Side-chain swaps in a minibinder against an RloB domain-containing protein

The target is an RloB domain-containing protein from Bacteroidaceae.

Target sequence: MDKVFLLSDVDEFYDQLEKIFKGNQTDVQGRWVVSNPCFEIWLYYCYLDNPEKVLGCLKTEPITTRSKKMKALGNTLVSGGLNPCLAFENMLNGIEHCIAYYAEDDNRITVLYATQMHEMVQYL

Starting binder sequence: MIEIRLLADEDETVSEMADRALREVRRKYKETGAKAYVVEYEMPSGSRIFFVFLKESMTREERRRALDDLLVYLLEASNR

A model of the two together, with the target as the first chain:
Amino acid sequence: MDKVFLLSDVDEFYDQLEKIFKGNQTDVQGRWVVSNPCFEIWLYYCYLDNPEKVLGCLKTEPITTRSKKMKALGNTLVSGGLNPCLAFENMLNGIEHCIAYYAEDDNRITVLYATQMHEMVQYL
Amino acid sequence: MIEIRLLADEDETVSEMADRALREVRRKYKETGAKAYVVEYEMPSGSRIFFVFLKESMTREERRRALDDLLVYLLEASNR
Repeated sequence: MDKVFLLSDVDEFYDQLEKIFKGNQTDVQGRWVVSNPCFEIWLYYCYLDNPEKVLGCLKTEPITTRSKKMKALGNTLVSGGLNPCLAFENMLNGIEHCIAYYAEDDNRITVLYATQMHEMVQYL
Repeated sequence: MIEIRLLADEDETVSEMADRALREVRRKYKETGAKAYVVEYEMPSGSRIFFVFLKESMTREERRRALDDLLVYLLEASNR
């Protein structure tokens, strides 16, 4: 049996994800991997931990621009940027941090700084 | 990893996108025999959703390589 992952950011898709989760409509047989605001939060956790101090400005950033802001911050946080190849060497730290800071809102959508990327990474 | 980029129709549901993605993956599998696929959809809004297909027959080492390739792809896509 083939394995399927569905990767989505929360940023501009929040209303679409909320509608899907509240309607209990899962038309795809696979595993969702949702990241708030975007994929780069996974890369952040591979290098750093507690996002409140370093990424605090995202709390006041409009949802529609959070992903761009995260990417810009990521380019300044680590020498060479949030490089996936170097992040690979720190994946155990990444998994630990994803679990430690994971939370969902009342609509079961990942909150700011939360990501489900660790579930896919642990499978692979 | 085989990379497939599609444009989503305005009213296409996630289920319809998954069906179309699976059809493209099956066609590419006939051509290549590759065990890992990423299908990137661009929505009319410019937002993107990714479907990652992995053959169950992949070894642990093949899965690890697919993960590395996927992470590089996602970063590159994010920069577009």

Every structure and outcome here is predicted, and none is measured.

Trial 1. Against the starting design, the S78F variant loses on predicted affinity. The binder's S78, on helix 2, hydrogen-bonds to target E40 and K71. Phenylalanine has no hydroxyl to offer these charged residues, and the model cannot place its ring with confidence. The site probably suits a small polar group, and S78 stays.

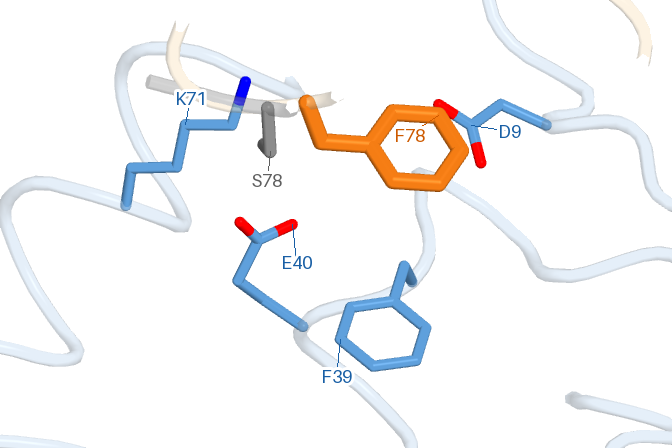
S78F, with the old side chain in gray, the new one in orange, and target D9, F39, E40 and K71 in blue. The close-ups each come from a single predicted structure, whose polar contacts are dashed; a bond that most other predictions lack is treated as absent in the text.

Trial 2. By the model's reckoning, the D68R variant is a far stronger binder than the starting design. Both side chains lie against target F88 from helix 2, and elsewhere binder E56 gains a backbone hydrogen bond to target D2. These contacts hardly explain so large a gain, though removing a negative charge from beside an aromatic ring may help. D68R is carried forward.

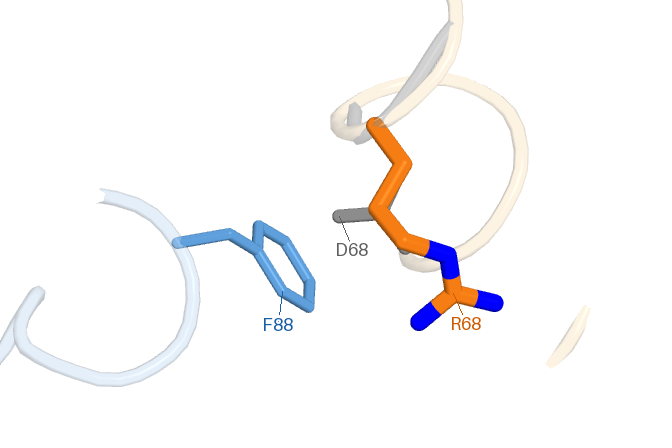
D68R beside target F88.

Trial 3. For L70V, the binding outlook is likely negative relative to the best design so far. On helix 2, the binder's L70 rests against target M120, which the shorter valine only grazes. Lost hydrophobic contact is a plausible cause, and valine is also less at home in a helix. L70 is kept.

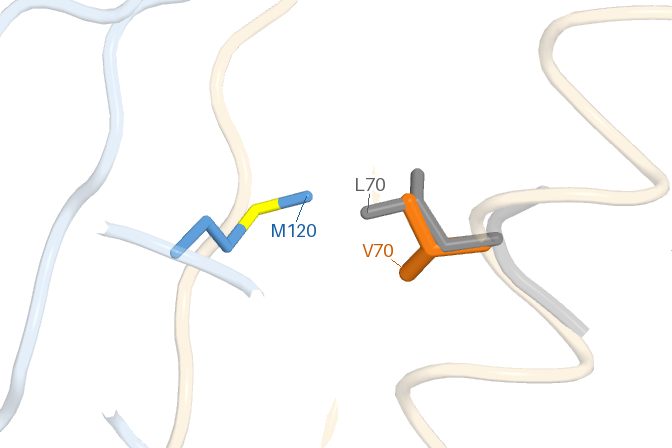
L70V beside target M120.

Trial 4. Against the best design so far, the S78L variant loses on computed affinity. Leucine meets target F39 and keeps a backbone hydrogen bond to target K71, but gives up serine's side-chain bonds to target E40 and K71. Binder F50 also loses its packing against target L7. The new nonpolar contact apparently cannot repay these losses, so the swap is dropped.

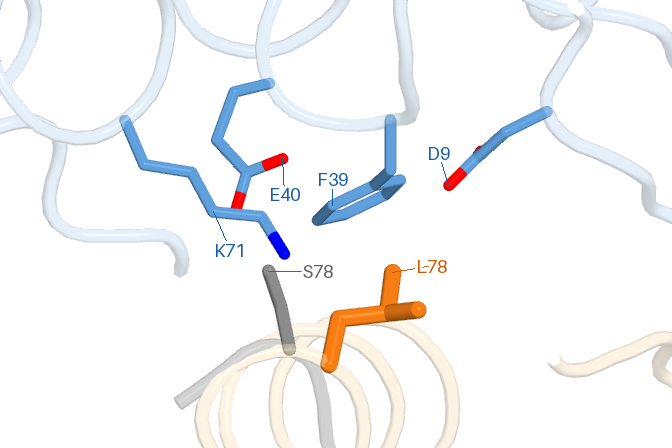
S78L among target D9, F39, E40 and K71.

Trial 5. The L70Y+L74V variant is modelled as a far weaker binder than the best design so far. On helix 2, Y70 keeps the contact with target M120 and adds target L7 and M117, while V74 holds target F39 but no longer reaches L7. Binder F50 also stops packing against L7, although binder V52 and E56 gain contacts with target M120 and D2, respectively. Tyrosine may crowd this hydrophobic patch, or valine may leave a gap. The trial cannot separate the two, and neither is kept.

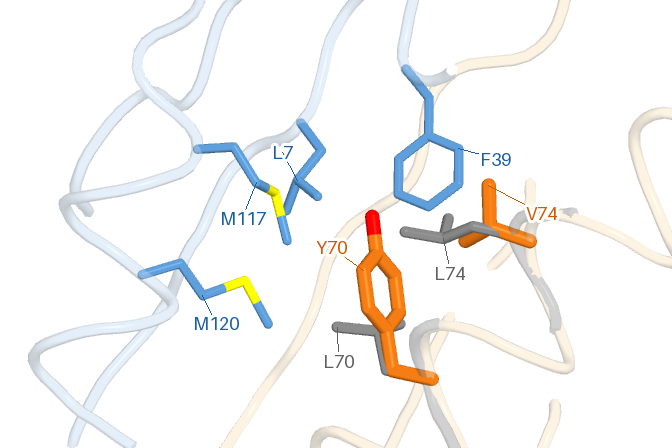
L70Y+L74V with target L7, F39, M117 and M120.

Trial 6. The predicted effect of L75K on binding is positive compared with the best design so far. Leucine at this helix 2 position touches target P84. Lysine keeps that contact, reaches target L43 and forms a salt bridge with target E40. Elsewhere, binder E56 meets target D2 and binder L71 meets target F88. A wholly nonpolar leucine may be a poor match for this partly charged spot, though the gain need not come from the salt bridge itself. L75K is carried forward with D68R.

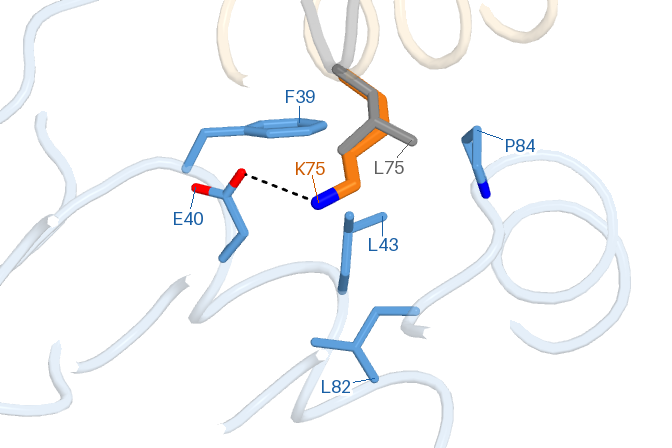
L75K among target F39, E40, L43, L82 and P84.

Trial 7. Set against the best design so far, the L74I variant loses on predicted affinity. From helix 2, the binder's L74 spans target L7 and F39, whereas isoleucine touches only F39. The two side chains are equal in size, so shape is the likely issue: isoleucine branches closer to the backbone and seems unable to cover both partners. L74 stays.

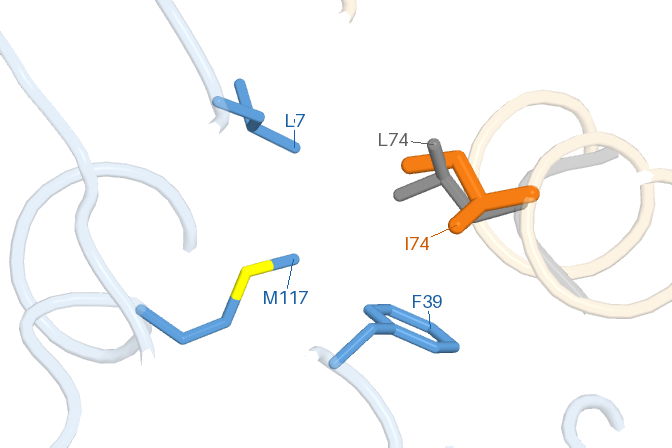
L74I with target L7, F39 and M117.

Trial 8. By the model's reckoning, the R64L variant is about as good a binder as the best design so far. Either side chain on helix 2 leans on target F88, suggesting that this contact needs no charge. Binder L67 loses touch with target M91, while binder E56 trades packing against target D2 for a hydrogen bond to the backbone of target M1. The swap is not adopted.

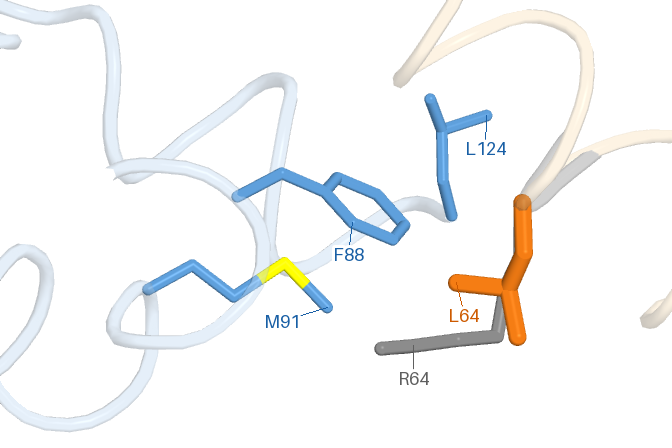
R64L near target F88, M91 and L124.

Trial 9. For L54Y, the binding outlook is likely neutral against the best design so far. The binder's L54, on strand 3, pairs its backbone with that of target K3 and nestles against target F5, Y123 and L124. Tyrosine retains all of this except the Y123 contact, which is probably enough to preserve the fit. L54 remains.

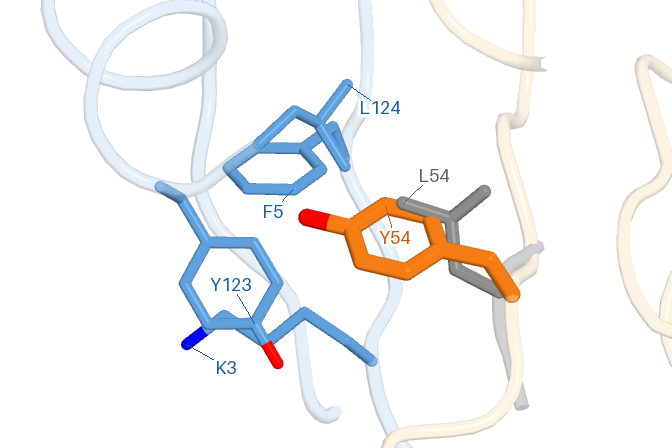
L54Y among target K3, F5, Y123 and L124.

Trial 10. Against the best design so far, the V52I variant ties on computed affinity. On strand 3, both residues make a backbone hydrogen bond with target F5 and touch target L7. Isoleucine adds packing against F5 to no evident benefit, perhaps because the unchanged backbone pairing matters more here. V52 is kept.

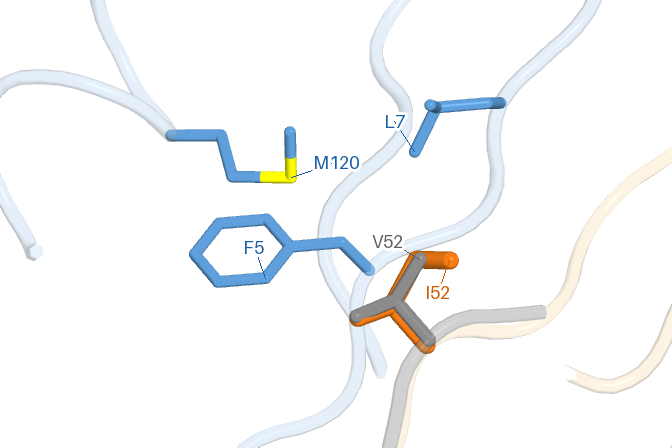
V52I with target F5, L7 and M120.

Trial 11. The model rates the R68K variant about as strong a binder as the best design so far. Lysine keeps arginine's contact with target F88 and also touches target C85. Both have a long carbon stem ending in a positive charge, so arginine's particular head group appears dispensable at this helix 2 position. R68 stays.

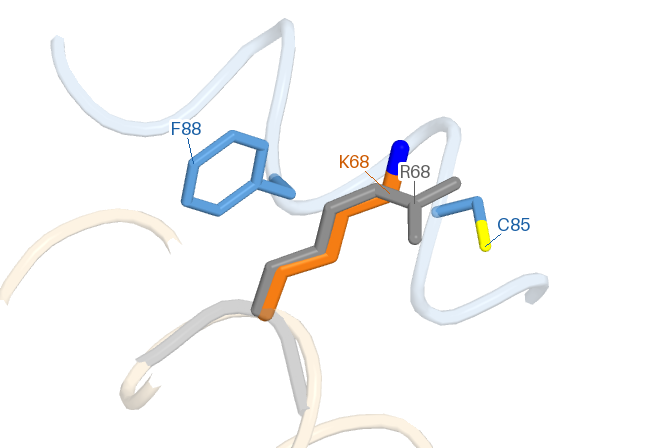
R68K beside target C85 and F88.

Trial 12. The expected effect of V72M on binding is neutral relative to the best design so far. The binder's V72, on helix 2, touches target P84, and the longer methionine extends to target C85 as well. The cost of ordering a flexible side chain may offset that added contact. V72 is retained.

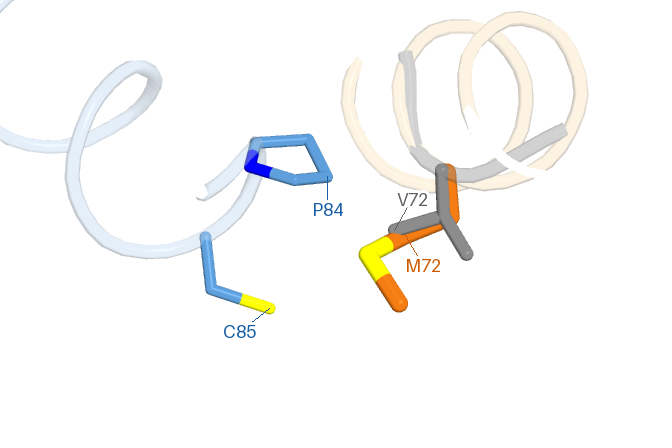
V72M beside target P84 and C85.

Trial 13. Compared with the best design so far, the S78D variant loses on modelled affinity. In place of serine's hydrogen bonds, aspartate forms a salt bridge with target K71 but also presses its negative charge close to target E40. A small neutral hydroxyl can serve both of these oppositely charged neighbors, which may be why phenylalanine, leucine and aspartate all fall short. S78 stays.

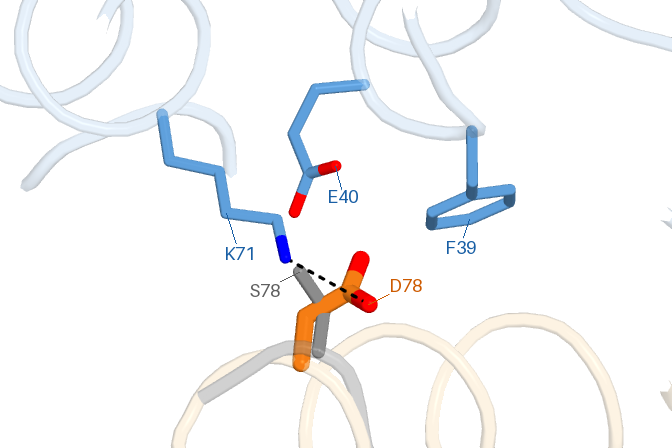
S78D with target F39, E40 and K71.

Trial 14. By the model's reckoning, the M43F+S47F variant is a far stronger binder than the best design so far. On strand 3, S47 gives up a hydrogen bond to target E12, and the new ring settles against target S8, F13, Q16, L17 and I20. On strand 2, M43 touches target F13, whereas F43 only brushes target Q16. Binder R48 gains a backbone hydrogen bond to target S8, binder I49 loses target F13, and binder E56 exchanges packing against target D2 for a bond to the backbone of target M1. Burial of F47 in a largely hydrophobic patch is a plausible explanation, but neither swap is tested alone, so the credit belongs to the pair. Both are carried forward.

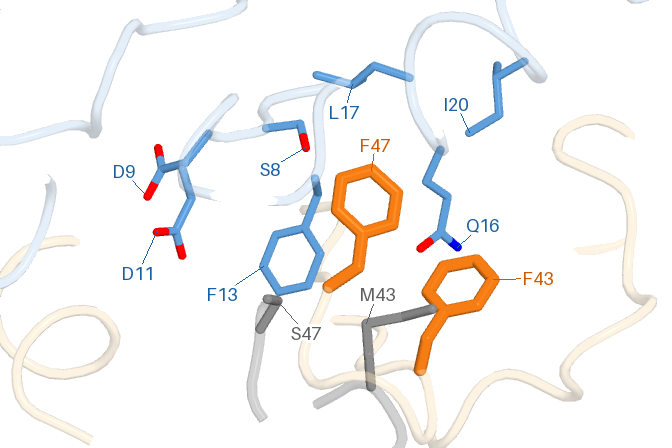
M43F+S47F with target residues including S8, F13, Q16, L17 and I20.

Trial 15. For R68V, the binding outlook is likely neutral next to the best design so far. Arginine here touches target C85 and F88, and valine touches only F88. Since both lysine and uncharged valine can stand in for arginine, the large gain in trial 2 probably owes more to removing aspartate than to adding a positive charge. R68 is kept.

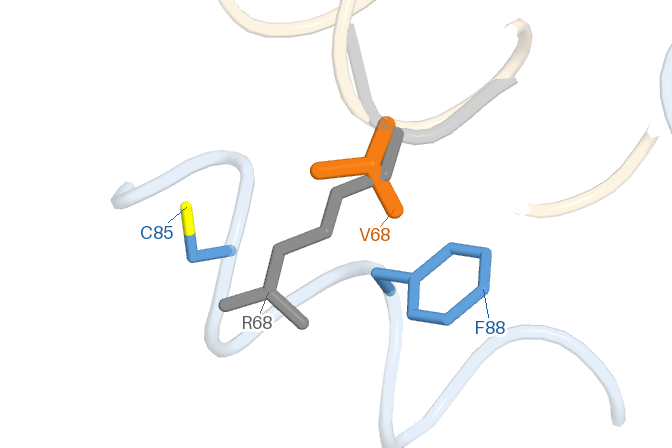
R68V beside target C85 and F88.

Trial 16. Against the best design so far, the F50Y variant ties on predicted affinity. Either residue on strand 3 pairs its backbone with target L7 and lays its ring against that residue. The added hydroxyl finds no new target partner and seems simply to be tolerated. F50 remains.

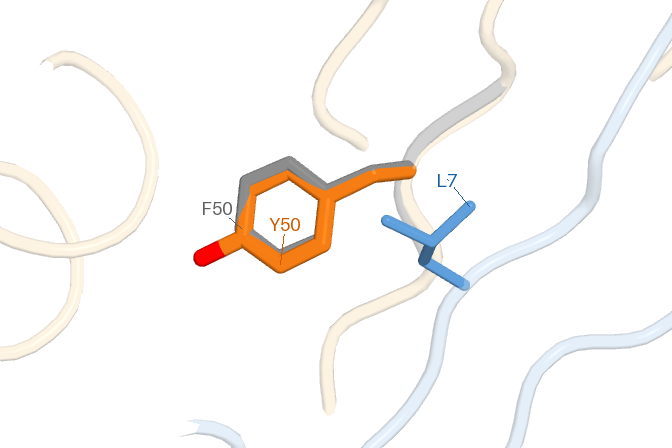
F50Y beside target L7.

Trial 17. The R60E+K75A variant is computed to bind about as well as the best design so far. On helix 2, R60 hydrogen-bonds to the backbone of target L124, while E60 has no lasting contact with the target. A75 still touches target P84 but loses the salt bridge to target E40. Neither polar link appears essential, although the two swaps could mask each other's effects. This hints that trial 6 gains partly from removing leucine. Neither swap is adopted.

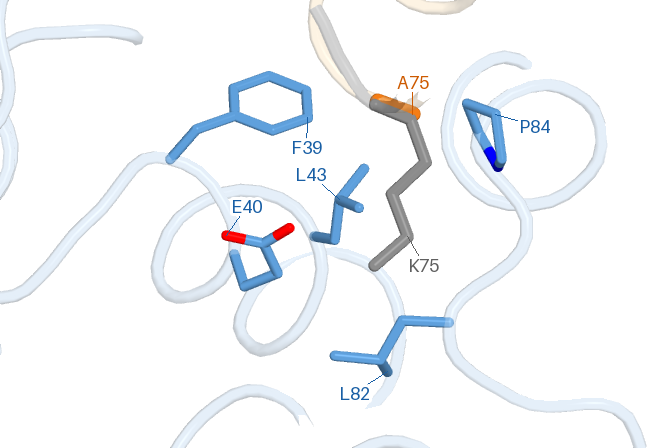
K75A among target F39, E40, L43, L82 and P84.

The best design overall is the one from trial 14, which carries M43F+S47F+D68R+L75K. It is predicted to bind far more strongly than the start, and its interface is modelled with confidence.

Final binder sequence: MIEIRLLADEDETVSEMADRALREVRRKYKETGAKAYVVEYEFPSGFRIFFVFLKESMTREERRRALRDLLVYLKEASNR

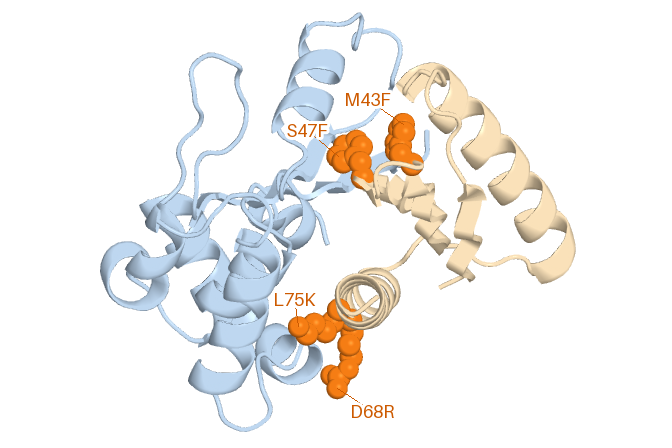
The whole final complex, with the target in pale blue, the binder in pale orange and the side chains changed by M43F+S47F+D68R+L75K as orange spheres.

For this target, the predictions favor a binder that pairs one strand with the target's and sets a helix against the hydrophobic surface beside it. Binder F50, V52 and L54 make backbone hydrogen bonds with target L7, F5 and K3, respectively, and the larger side chains tried there are tolerated without gain. Phenylalanines at binder positions 43 and 47 are favored as a pair, with F47 covering the patch around target F13, L17 and I20.

On helix 2, the predictions favor leucine at position 70 against target M120, leucine at 74 across target L7 and F39, and a small neutral serine at 78 between target E40 and K71. Position 68, beside target F88, accepts arginine, lysine or valine. Position 75 prefers lysine to leucine, though its salt bridge seems optional. The choices to avoid are aspartate at 68, beta-branched replacements for the leucines at 70 and 74, and bulky or acidic side chains at 78.